# Reading an Interface Change by Change: A Two-Helix Grip on a Carrier Domain

The target was a carrier domain-containing protein from Myxococcales; the chain used here may be one domain of a longer protein. Carrier domains hold reaction intermediates on a flexible arm attached to a conserved serine.

Target sequence: MAVTRESLLAFLSKRTRADLTKVDDTAALFSSGVVDSFELASLMVWLEKQTGARINPSDITVDNLDSIARILAYASSR

The site combined helices and loops. Phe30, Phe38, Leu40, Ala41, Met44, Val45, Pro57, Ile60 and Val62 gave it a largely nonpolar surface. Around them lay polar and charged residues, including Ser37, Glu48, Arg54, Asp63 and Asp66.

The binder was a 75-residue minibinder that met this surface with two helices. Helix 1 ran past Phe30, Ser37, Leu40 and the stretch from Ile60 to Asp66. Helix 2 covered Phe38, Ala41, Val45 and Pro57.

Starting binder sequence: SREERHTRFFKLQHRGMQQNLREAKRDLAEAIARAGTAEEEQRVEDLKERIAILRRFIGLLEEVLAEDAARAAAQ

Backbone model:
């Protein structure tokens, strides 16, 4: 299954009370506390399954993971 | 700096994941004590998976933090 905006939103929406359809794609997710730290770990497992690529420690950055837009760009580069 | 923002982000997530792990361990012990229905047994398995994920990623974050500290000490 490919990582798309729709599949990412479906994944995250089950894991936060926030209505992510109203969240700007550039808004901070984890550093703001909108999505909890466990869900960051859960997201990374999900990304590994969807992309087939292992996530390295160096990939765990604000620039790669802290917004919908950044997550989509990161996933597409895998 | 970008490196300082990344280190601050790692520390924030590391602390949050450690708190989540403590809570999940407590919840698992309680769920095991109550398990008797299929729904309650599913909760036990969900909590075990949650703990496994947290332990893996806490370990990854600790590797990053150790590498950052070593790099800072070498400057």
């Amino acid at each position: 299954m490919a990582v798309t905006r729709e599949s990412l939103l479906a994944f995250l929406s089950k894991r936060t009370r926030a209505d992510l359809t109203k969240v700007d794609d550039t808004a901070a997710l984890f550093s703001s506390g909108v999505v909890d730290s466990f869900e960051l770990a859960s997201l990374m497992v999900w990304l590994e399954k969807q992309t087939g690529a292992r996530i390295n420690p160096s990939d765990i950055t604000v620039d790669n993971l802290d917004s919908i837009a950044r997550i989509l760009a990161y996933a597409s580069s895998r | 700096s970008r490196e300082e923002r990344h280190t601050r982000f790692f520390k924030l997530q590391h602390r949050g994941m450690q708190q989540n792990l403590r809570e999940a361990k407590r919840d698992l012990a309680e769920a095991i004590a109550r398990a008797g229905t299929a729904e309650e047994e599913q909760r036990v398995e969900d909590l075990k998976e949650r703990i496994a994920i947290l332990r893996r990623f806490i370990g990854l974050l600790e590797e990053v933090l150790a590498e950052d500290a070593a790099r800072a000490a070498a400057q």

All structures and outcomes below were computed by a model, not measured in a laboratory. Each candidate carried one change and was compared with the current lead, the best design up to that point.

## Ile53Ala

The first candidate changed binder Ile53, on helix 2, to alanine. Ile53 had packed against target Phe38, Ala41 and Val45.

Ile53Ala: predicted to be a much worse binder. The starting design remained the current lead. The model could no longer place the binder with confidence, so there were no new contacts to read. Alanine's much smaller nonpolar surface probably left this patch poorly filled.

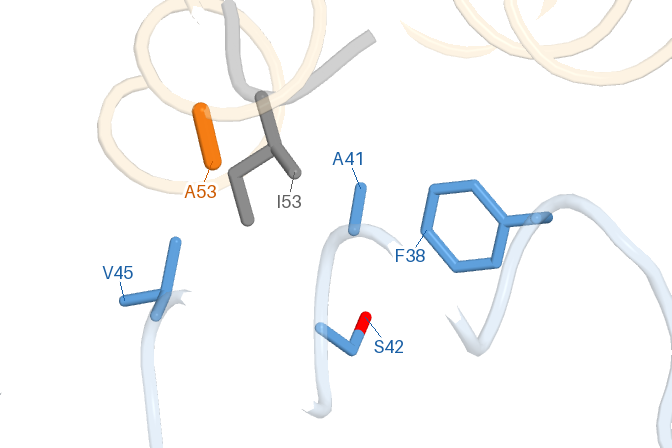
Ile53Ala beside target Phe38, Ala41, Ser42 and Val45, with the old side chain in gray, the new one in orange and the target's residues in blue. In every panel, a dashed line is a polar contact in that particular model; the text goes by what most predictions agree on, which may be fewer bonds.

## Gly16Ala

Next, Gly16 on helix 1 became alanine. The glycine had only grazed target Ser37.

Gly16Ala likely disfavored complex formation, according to the prediction, and was not kept. Ala16 still only grazed Ser37, but binder Phe9 lost its contacts with target Leu40, Thr61 and Asp66. Phe10, Phe57 and Glu63 each picked up a new one. The added methyl group may have shifted helix 1 slightly.

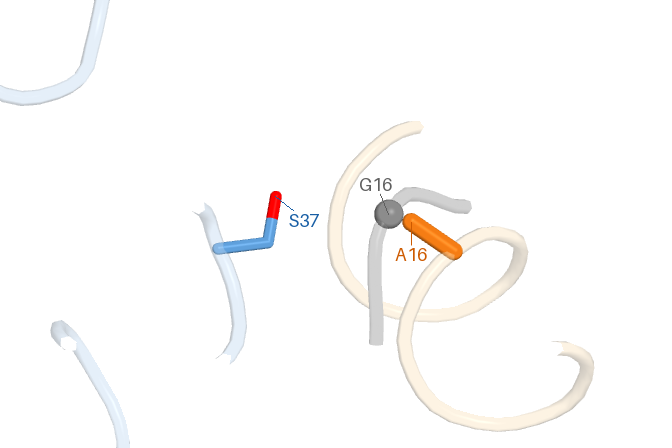
Gly16Ala near target Ser37.

## Arg50Lys

This candidate replaced Arg50 on helix 2 with lysine, keeping the positive charge. Arg50 had packed against target Phe38.

Binder with Arg50Lys: a stronger predicted hit than the current lead, whose place it took. Lys50 also packed against Phe38, and no other listed contact changed. The contacts therefore do not explain the gain.

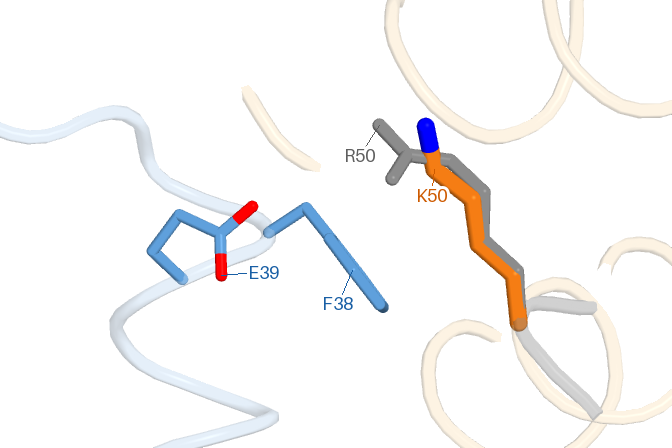
Arg50Lys beside target Phe38 and Glu39.

## Ile53Met

Position 53 was tried again, this time with methionine, a longer and more flexible nonpolar side chain. Ile53 still touched target Phe38, Ala41 and Val45.

Ile53Met: a much worse binder, as predicted, so isoleucine stayed. Met53 kept all three contacts and added Ser42, while binder Phe9 lost Leu40. More contacts did not mean a better prediction. Methionine's different shape may simply have fitted less well.

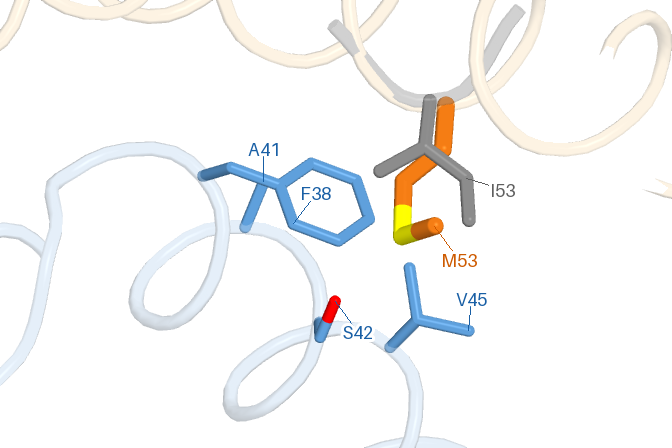
Ile53Met beside target Phe38, Ala41, Ser42 and Val45.

## Phe9Asn

Phe9, on helix 1, became asparagine. The phenylalanine had reached target Phe30, Ser31, Leu40, Thr61, Val62 and Asp66, one of the broadest sets of contacts in the binder.

Phe9Asn likely disfavored complex formation strongly, by the model's prediction, and was dropped. No reliable placement of the binder emerged. A small polar side chain was probably a poor substitute for a large aromatic ring among Phe30, Leu40 and Val62.

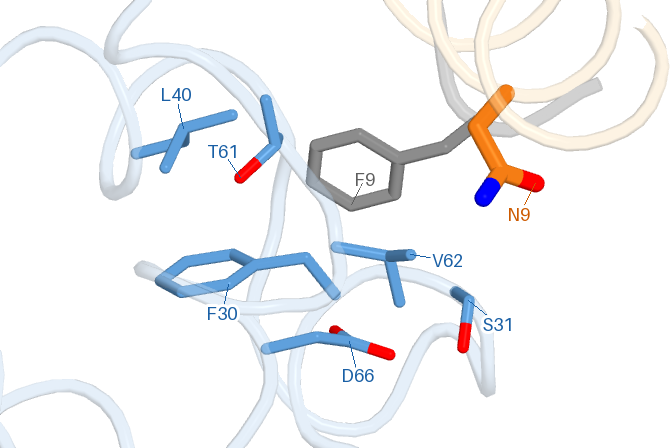
Phe9Asn, laid onto the earlier design's pose, near target Phe30, Ser31, Leu40, Thr61, Val62 and Asp66.

## Phe57His

Phe57 on helix 2 was changed to histidine, a smaller and more polar ring. Phe57 had packed against target Ala41, Met44 and Val45.

Binder with Phe57His: a predicted hit comparable to the current lead, which was retained. His57 kept Ala41 and Met44 but lost Val45. Elsewhere, binder Asn20 gained a hydrogen bond to the backbone of Phe38, and Leu60 lost Ile60. These gains and losses may roughly have cancelled.

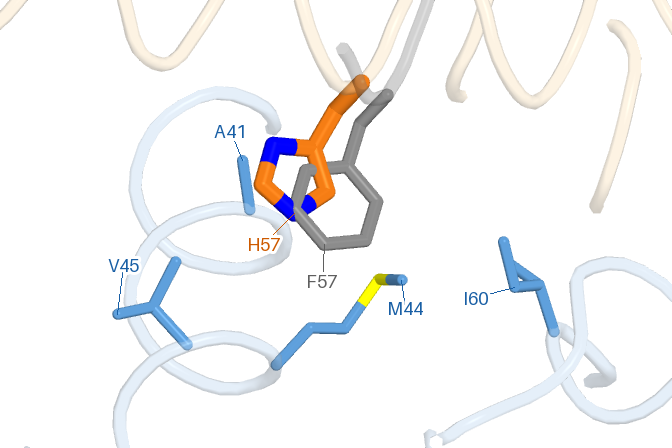
Phe57His beside target Ala41, Met44, Val45 and Ile60.

## Gln13Leu

At position 13 on helix 1, glutamine gave way to leucine. Gln13 had hydrogen-bonded to target Ser37 and to the backbone of Phe30, and had packed against Leu40.

Gln13Leu: a much better binder by prediction, and the new current lead. Leu13 packed against Phe30, Ser37 and Leu40, while the backbones of binder Gly16 and Met17 now hydrogen-bonded to Ser37. A nonpolar side chain probably suited Phe30 and Leu40 better, even at the cost of glutamine's hydrogen bonds.

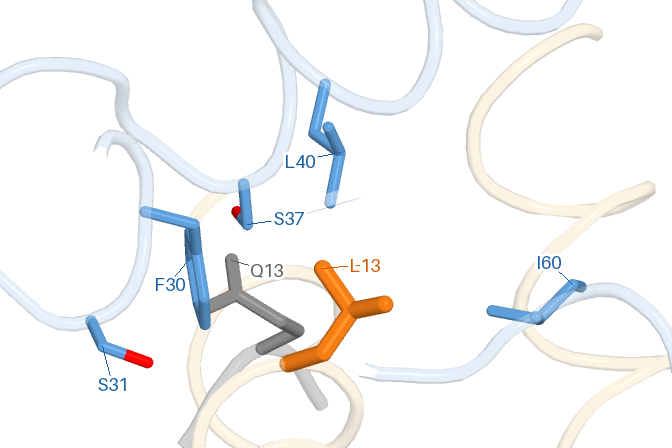
Gln13Leu beside target Phe30, Ser31, Ser37, Leu40 and Ile60.

## Met17Asn

Met17, one turn further along helix 1, became asparagine. The methionine had packed against target Ser37 and Ala41, and its backbone had hydrogen-bonded to Ser37.

Met17Asn likely disfavored complex formation, with a large predicted loss, and was rejected. Asn17 kept only its packing against Ser37. Binder Phe9 also lost Leu40, Thr61 and Asp66. Asparagine's shorter, polar side chain offered less nonpolar surface, which probably contributed.

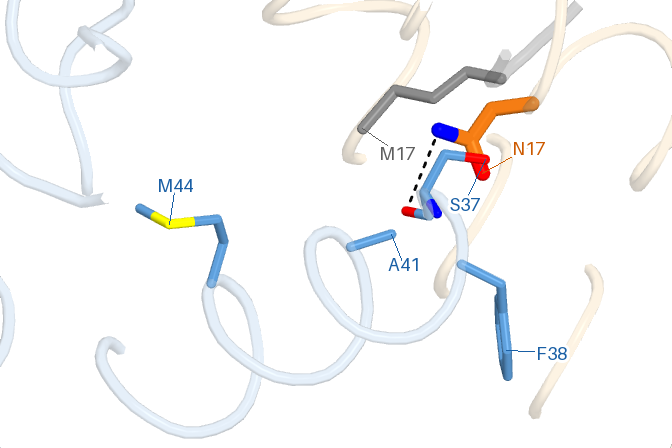
Met17Asn beside target Ser37, Phe38, Ala41 and Met44.

## Leu12Tyr

Leu12 on helix 1 was replaced by tyrosine, which is larger and carries a hydroxyl group. Leu12 had packed against target Phe30.

Binder with Leu12Tyr: a much weaker predicted hit than the current lead, which stood. Tyr12 hydrogen-bonded to the backbone of Phe30 and packed against Ser31. Meanwhile, binder Leu13 lost Phe30, and the backbone of Gly16 lost its hydrogen bond to Ser37. The bulkier side chain may have disturbed its neighbors.

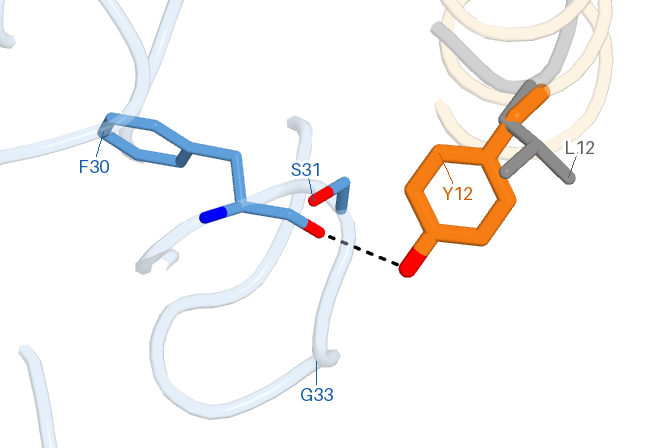
Leu12Tyr beside target Phe30, Ser31 and Gly33.

## Phe9Tyr

Position 9 came up again, now with tyrosine, which keeps the ring and adds a hydroxyl. In the current lead, Phe9 touched target Phe30, Leu40, Ile60, Thr61, Val62 and Asp66.

Phe9Tyr: a much worse binder, the model predicted, so phenylalanine stayed. The binder could not be placed with confidence. The extra polar group may have been poorly accommodated in these largely nonpolar surroundings.

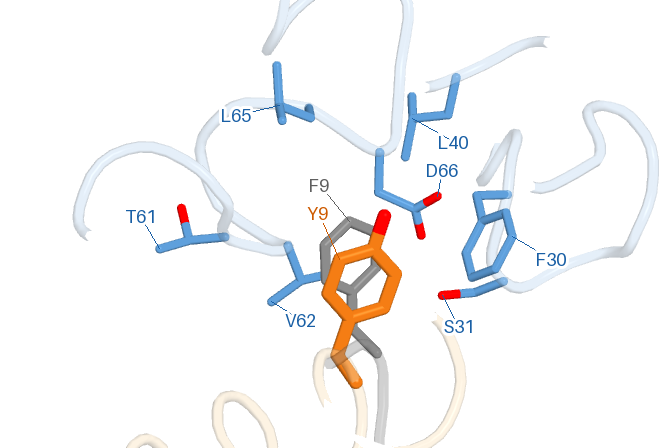
Phe9Tyr, laid onto the earlier design's pose, near target Phe30, Ser31, Leu40, Thr61, Val62, Leu65 and Asp66.

## Leu13Tyr

The same kind of side chain was then tried at position 13, where Leu13 packed against target Phe30, Ser37 and Leu40.

Leu13Tyr likely disfavored complex formation by a wide predicted margin, and the lead did not change. Tyr13 kept all three packing contacts and added hydrogen bonds to the backbones of Phe30 and Val35. Binder Phe9, however, lost Leu40, Thr61 and Asp66. The larger, more polar side chain may have cost more at its neighbor than it gained locally.

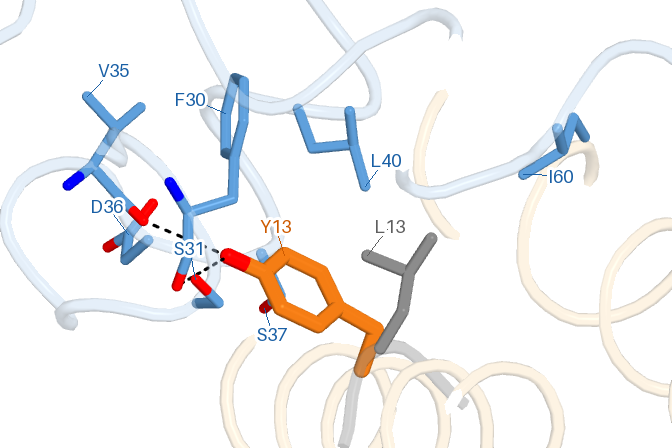
Leu13Tyr beside target Phe30, Ser31, Val35, Asp36, Ser37, Leu40 and Ile60.

## Glu63Ser

Glu63, on helix 2, was changed to serine, removing a negative charge. The glutamate had made only marginal contact with target Pro57.

Binder with Glu63Ser: a predicted hit comparable to the current lead, so glutamate was kept. Ser63 was just as marginal against Pro57. With so little contact before or after, a small effect is unsurprising.

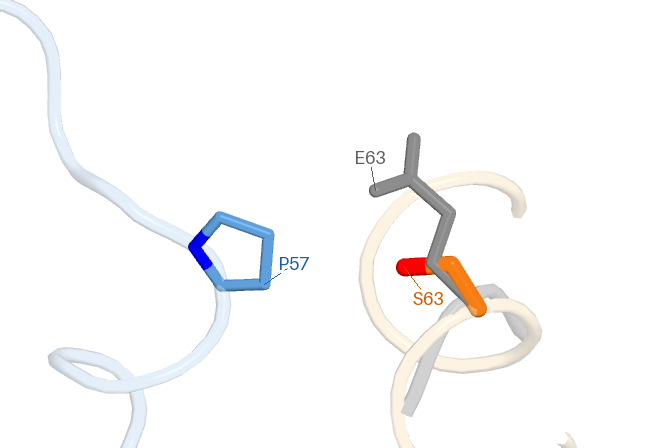
Glu63Ser near target Pro57.

## Leu60Trp

Leu60 on helix 2 became tryptophan, a far larger side chain. Leu60 had packed against target Pro57 and Ile60.

Leu60Trp: predicted to be a much worse binder, and not carried forward. Trp60 kept both contacts and added Ile55. Around it, binder Phe9 lost Leu40, Ile53 lost Val45 and Leu61 lost Ile60. The added bulk probably pushed other side chains out of place.

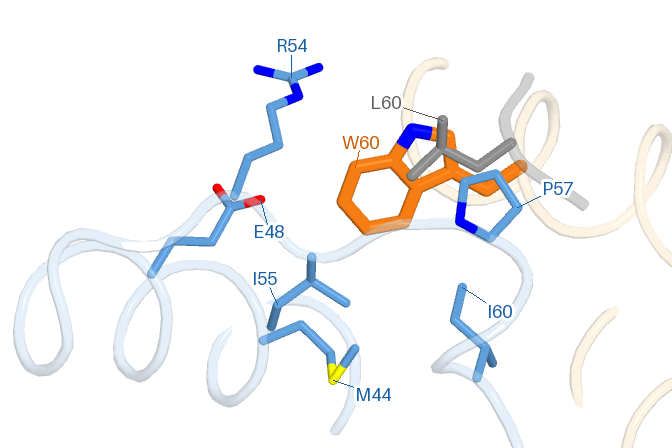
Leu60Trp beside target Met44, Glu48, Arg54, Ile55, Pro57 and Ile60.

## Phe10Arg

Phe10 on helix 1 was exchanged for arginine, swapping an aromatic ring for a long, positively charged chain. In the current lead, Phe10 had no steady contact with the target.

Phe10Arg likely favored complex formation, according to the prediction, and became the current lead. Arg10 hydrogen-bonded to the backbones of target Ser58 and Ile60. Binder His6 and Asn20 also gained hydrogen bonds, to Asp63 and to the backbone of Phe38. A long polar side chain probably made better use of this position.

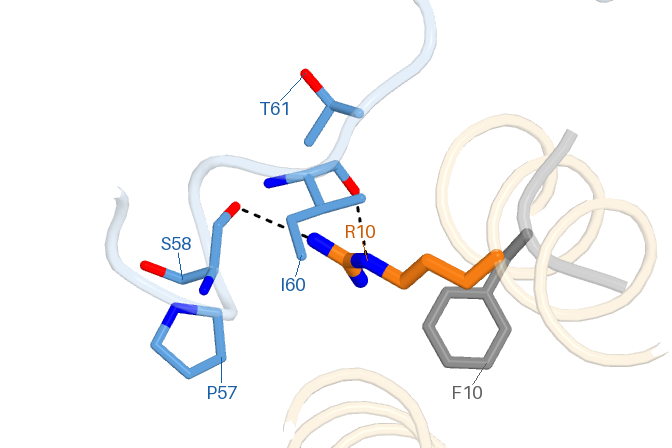
Phe10Arg beside target Pro57, Ser58, Ile60 and Thr61.

## Phe9Trp

Tryptophan, a larger aromatic, was next at position 9. Phe9 still touched target Phe30, Leu40, Ile60, Thr61, Val62 and Asp66.

Binder with Phe9Trp: a predicted hit comparable to the current lead, which was kept. Trp9 held every one of those contacts, packed against Leu65 and hydrogen-bonded to Ser31. Elsewhere, binder Leu12 lost Phe30 and Asn20 lost its hydrogen bond to Phe38's backbone. The broad aromatic surface was probably what preserved the fit.

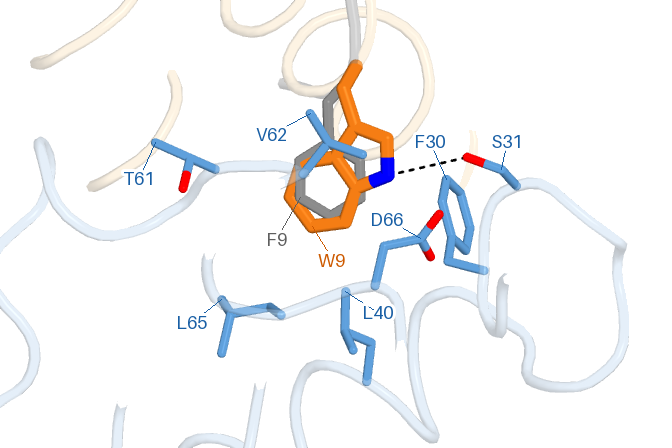
Phe9Trp beside target Phe30, Ser31, Leu40, Thr61, Val62, Leu65 and Asp66.

## Phe9Leu

Leucine then tested a smaller, nonaromatic side chain at position 9, against the same Phe9 contacts.

Phe9Leu: a worse binder, by prediction, and the lead was unchanged. Leu9 kept only Thr61 and Val62. Binder Arg5 also lost its salt bridge with Asp63, and His6 lost its hydrogen bond there. Leucine was probably too small to cover the same surface.

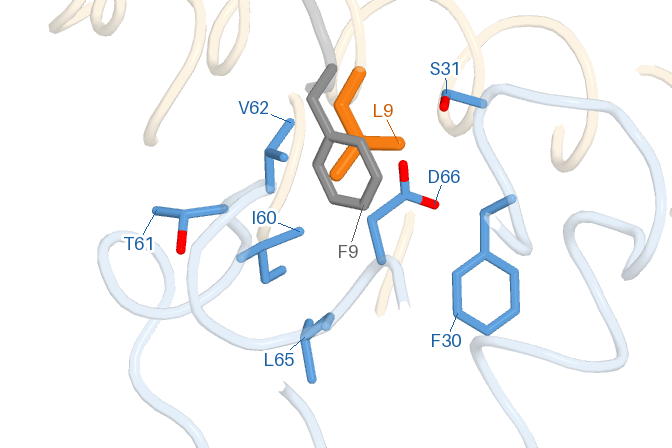
Phe9Leu beside target Phe30, Ser31, Ile60, Thr61, Val62, Leu65 and Asp66.

## Arg56Tyr

Arg56 on helix 2 became tyrosine. The arginine had formed a salt bridge with target Glu48 but also lay against Arg54, which carries the same charge.

Arg56Tyr likely left complex formation unaffected, the model predicted, and arginine stayed. Tyr56 only skimmed Glu48 and Arg54. Losing the attraction to Glu48 may have been offset by losing the repulsion from Arg54.

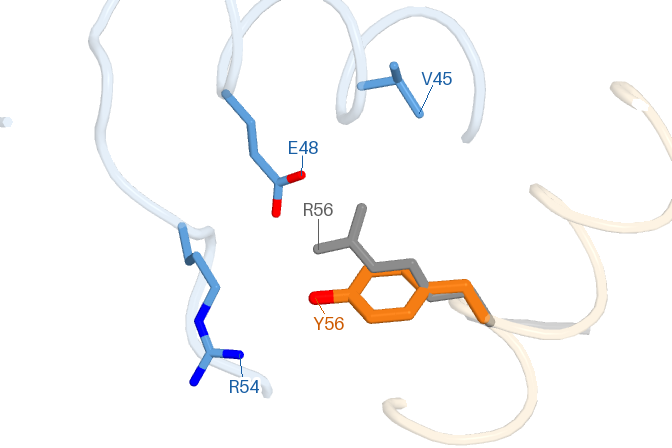
Arg56Tyr beside target Val45, Glu48 and Arg54.

## Arg56Lys

Lysine followed at the same position, preserving the positive charge that Arg56 placed near Glu48 and Arg54.

Binder with Arg56Lys: again a predicted hit comparable to the current lead, with no replacement made. Lys56 kept the salt bridge with Glu48 and no longer touched Arg54. Like the tyrosine result, this suggests a tolerant position.

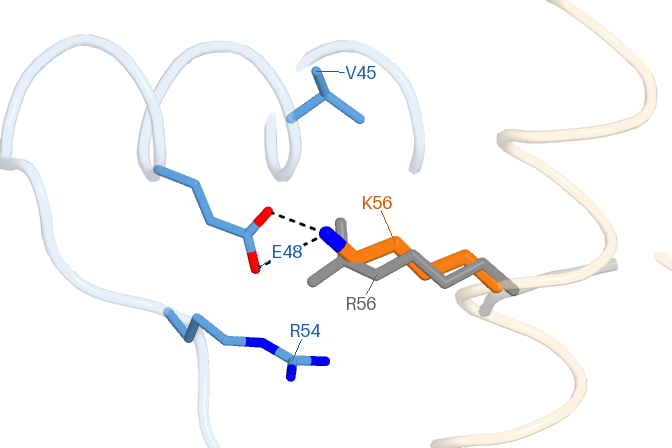
Arg56Lys beside target Val45, Glu48 and Arg54.

## Leu13Phe

The last candidate changed Leu13 to phenylalanine, which is larger but still nonpolar. Leu13 had packed against target Phe30, Ser37 and Leu40.

Leu13Phe: no meaningful change in predicted binding, so leucine was kept. Phe13 retained those contacts and added Ala41, Met44 and Ile60, while binder Met17 lost Ala41. Extra contacts again brought no clear gain, though a nonpolar ring was evidently tolerated.

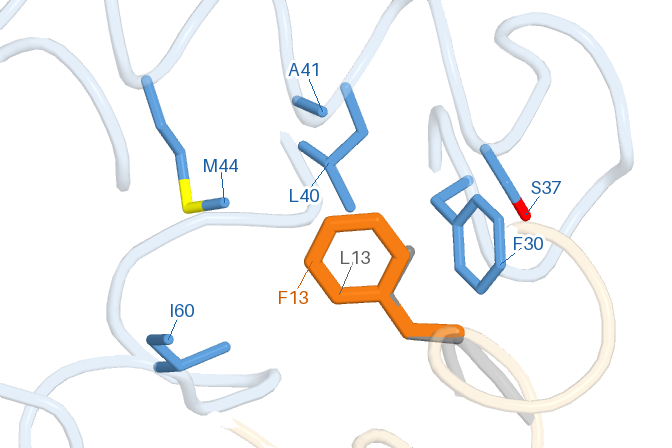
Leu13Phe beside target Phe30, Ser37, Leu40, Ala41, Met44 and Ile60.

## The Overall Best Design

The best design combined Arg50Lys, Gln13Leu and Phe10Arg, and was predicted to bind far better than the starting binder.

Final binder sequence: SREERHTRFRKLLHRGMQQNLREAKRDLAEAIARAGTAEEEQRVEDLKEKIAILRRFIGLLEEVLAEDAARAAAQ

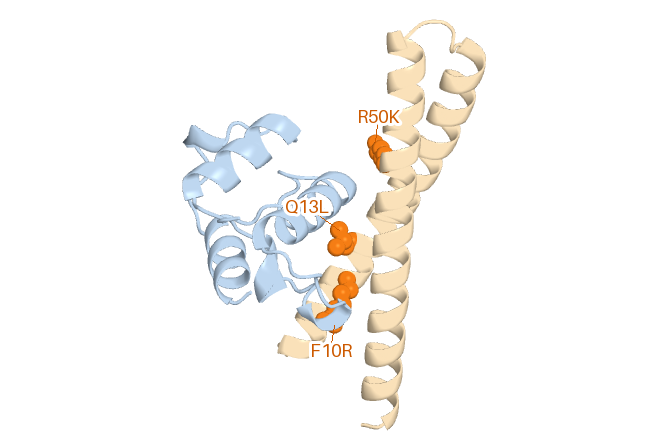
The whole final complex, with the target in pale blue, the binder in pale orange and the side chains that differ from the start as orange spheres.

## What This Target Wants from a Binder

The predictions favor a nonpolar core on helix 1. Position 9 wants a large, nonpolar aromatic: phenylalanine and tryptophan were comparable, leucine was worse, and asparagine and tyrosine were much worse. Position 13 wants a nonpolar side chain, with leucine and phenylalanine alike, but not glutamine or tyrosine. Leucine at 12 and methionine at 17 are also favored, though each was tested against only one alternative.

On helix 2, position 53 favors isoleucine specifically, since both a smaller and a more flexible replacement fell far behind. Leucine at 60 is preferred to bulky tryptophan. Lysine at 50 edged ahead of arginine for reasons the contacts do not show. Positions 56, 57 and 63 tolerated the changes tried.

Polar chemistry is favored where it finds a partner at the edge, as Arg10 did with the backbones of Ser58 and Ile60. What to avoid is polarity or excess bulk within the packed core. Hydrogen bonds or added contacts there did not rescue Leu12Tyr, Leu13Tyr or Leu60Trp, so a contact count alone is a poor guide.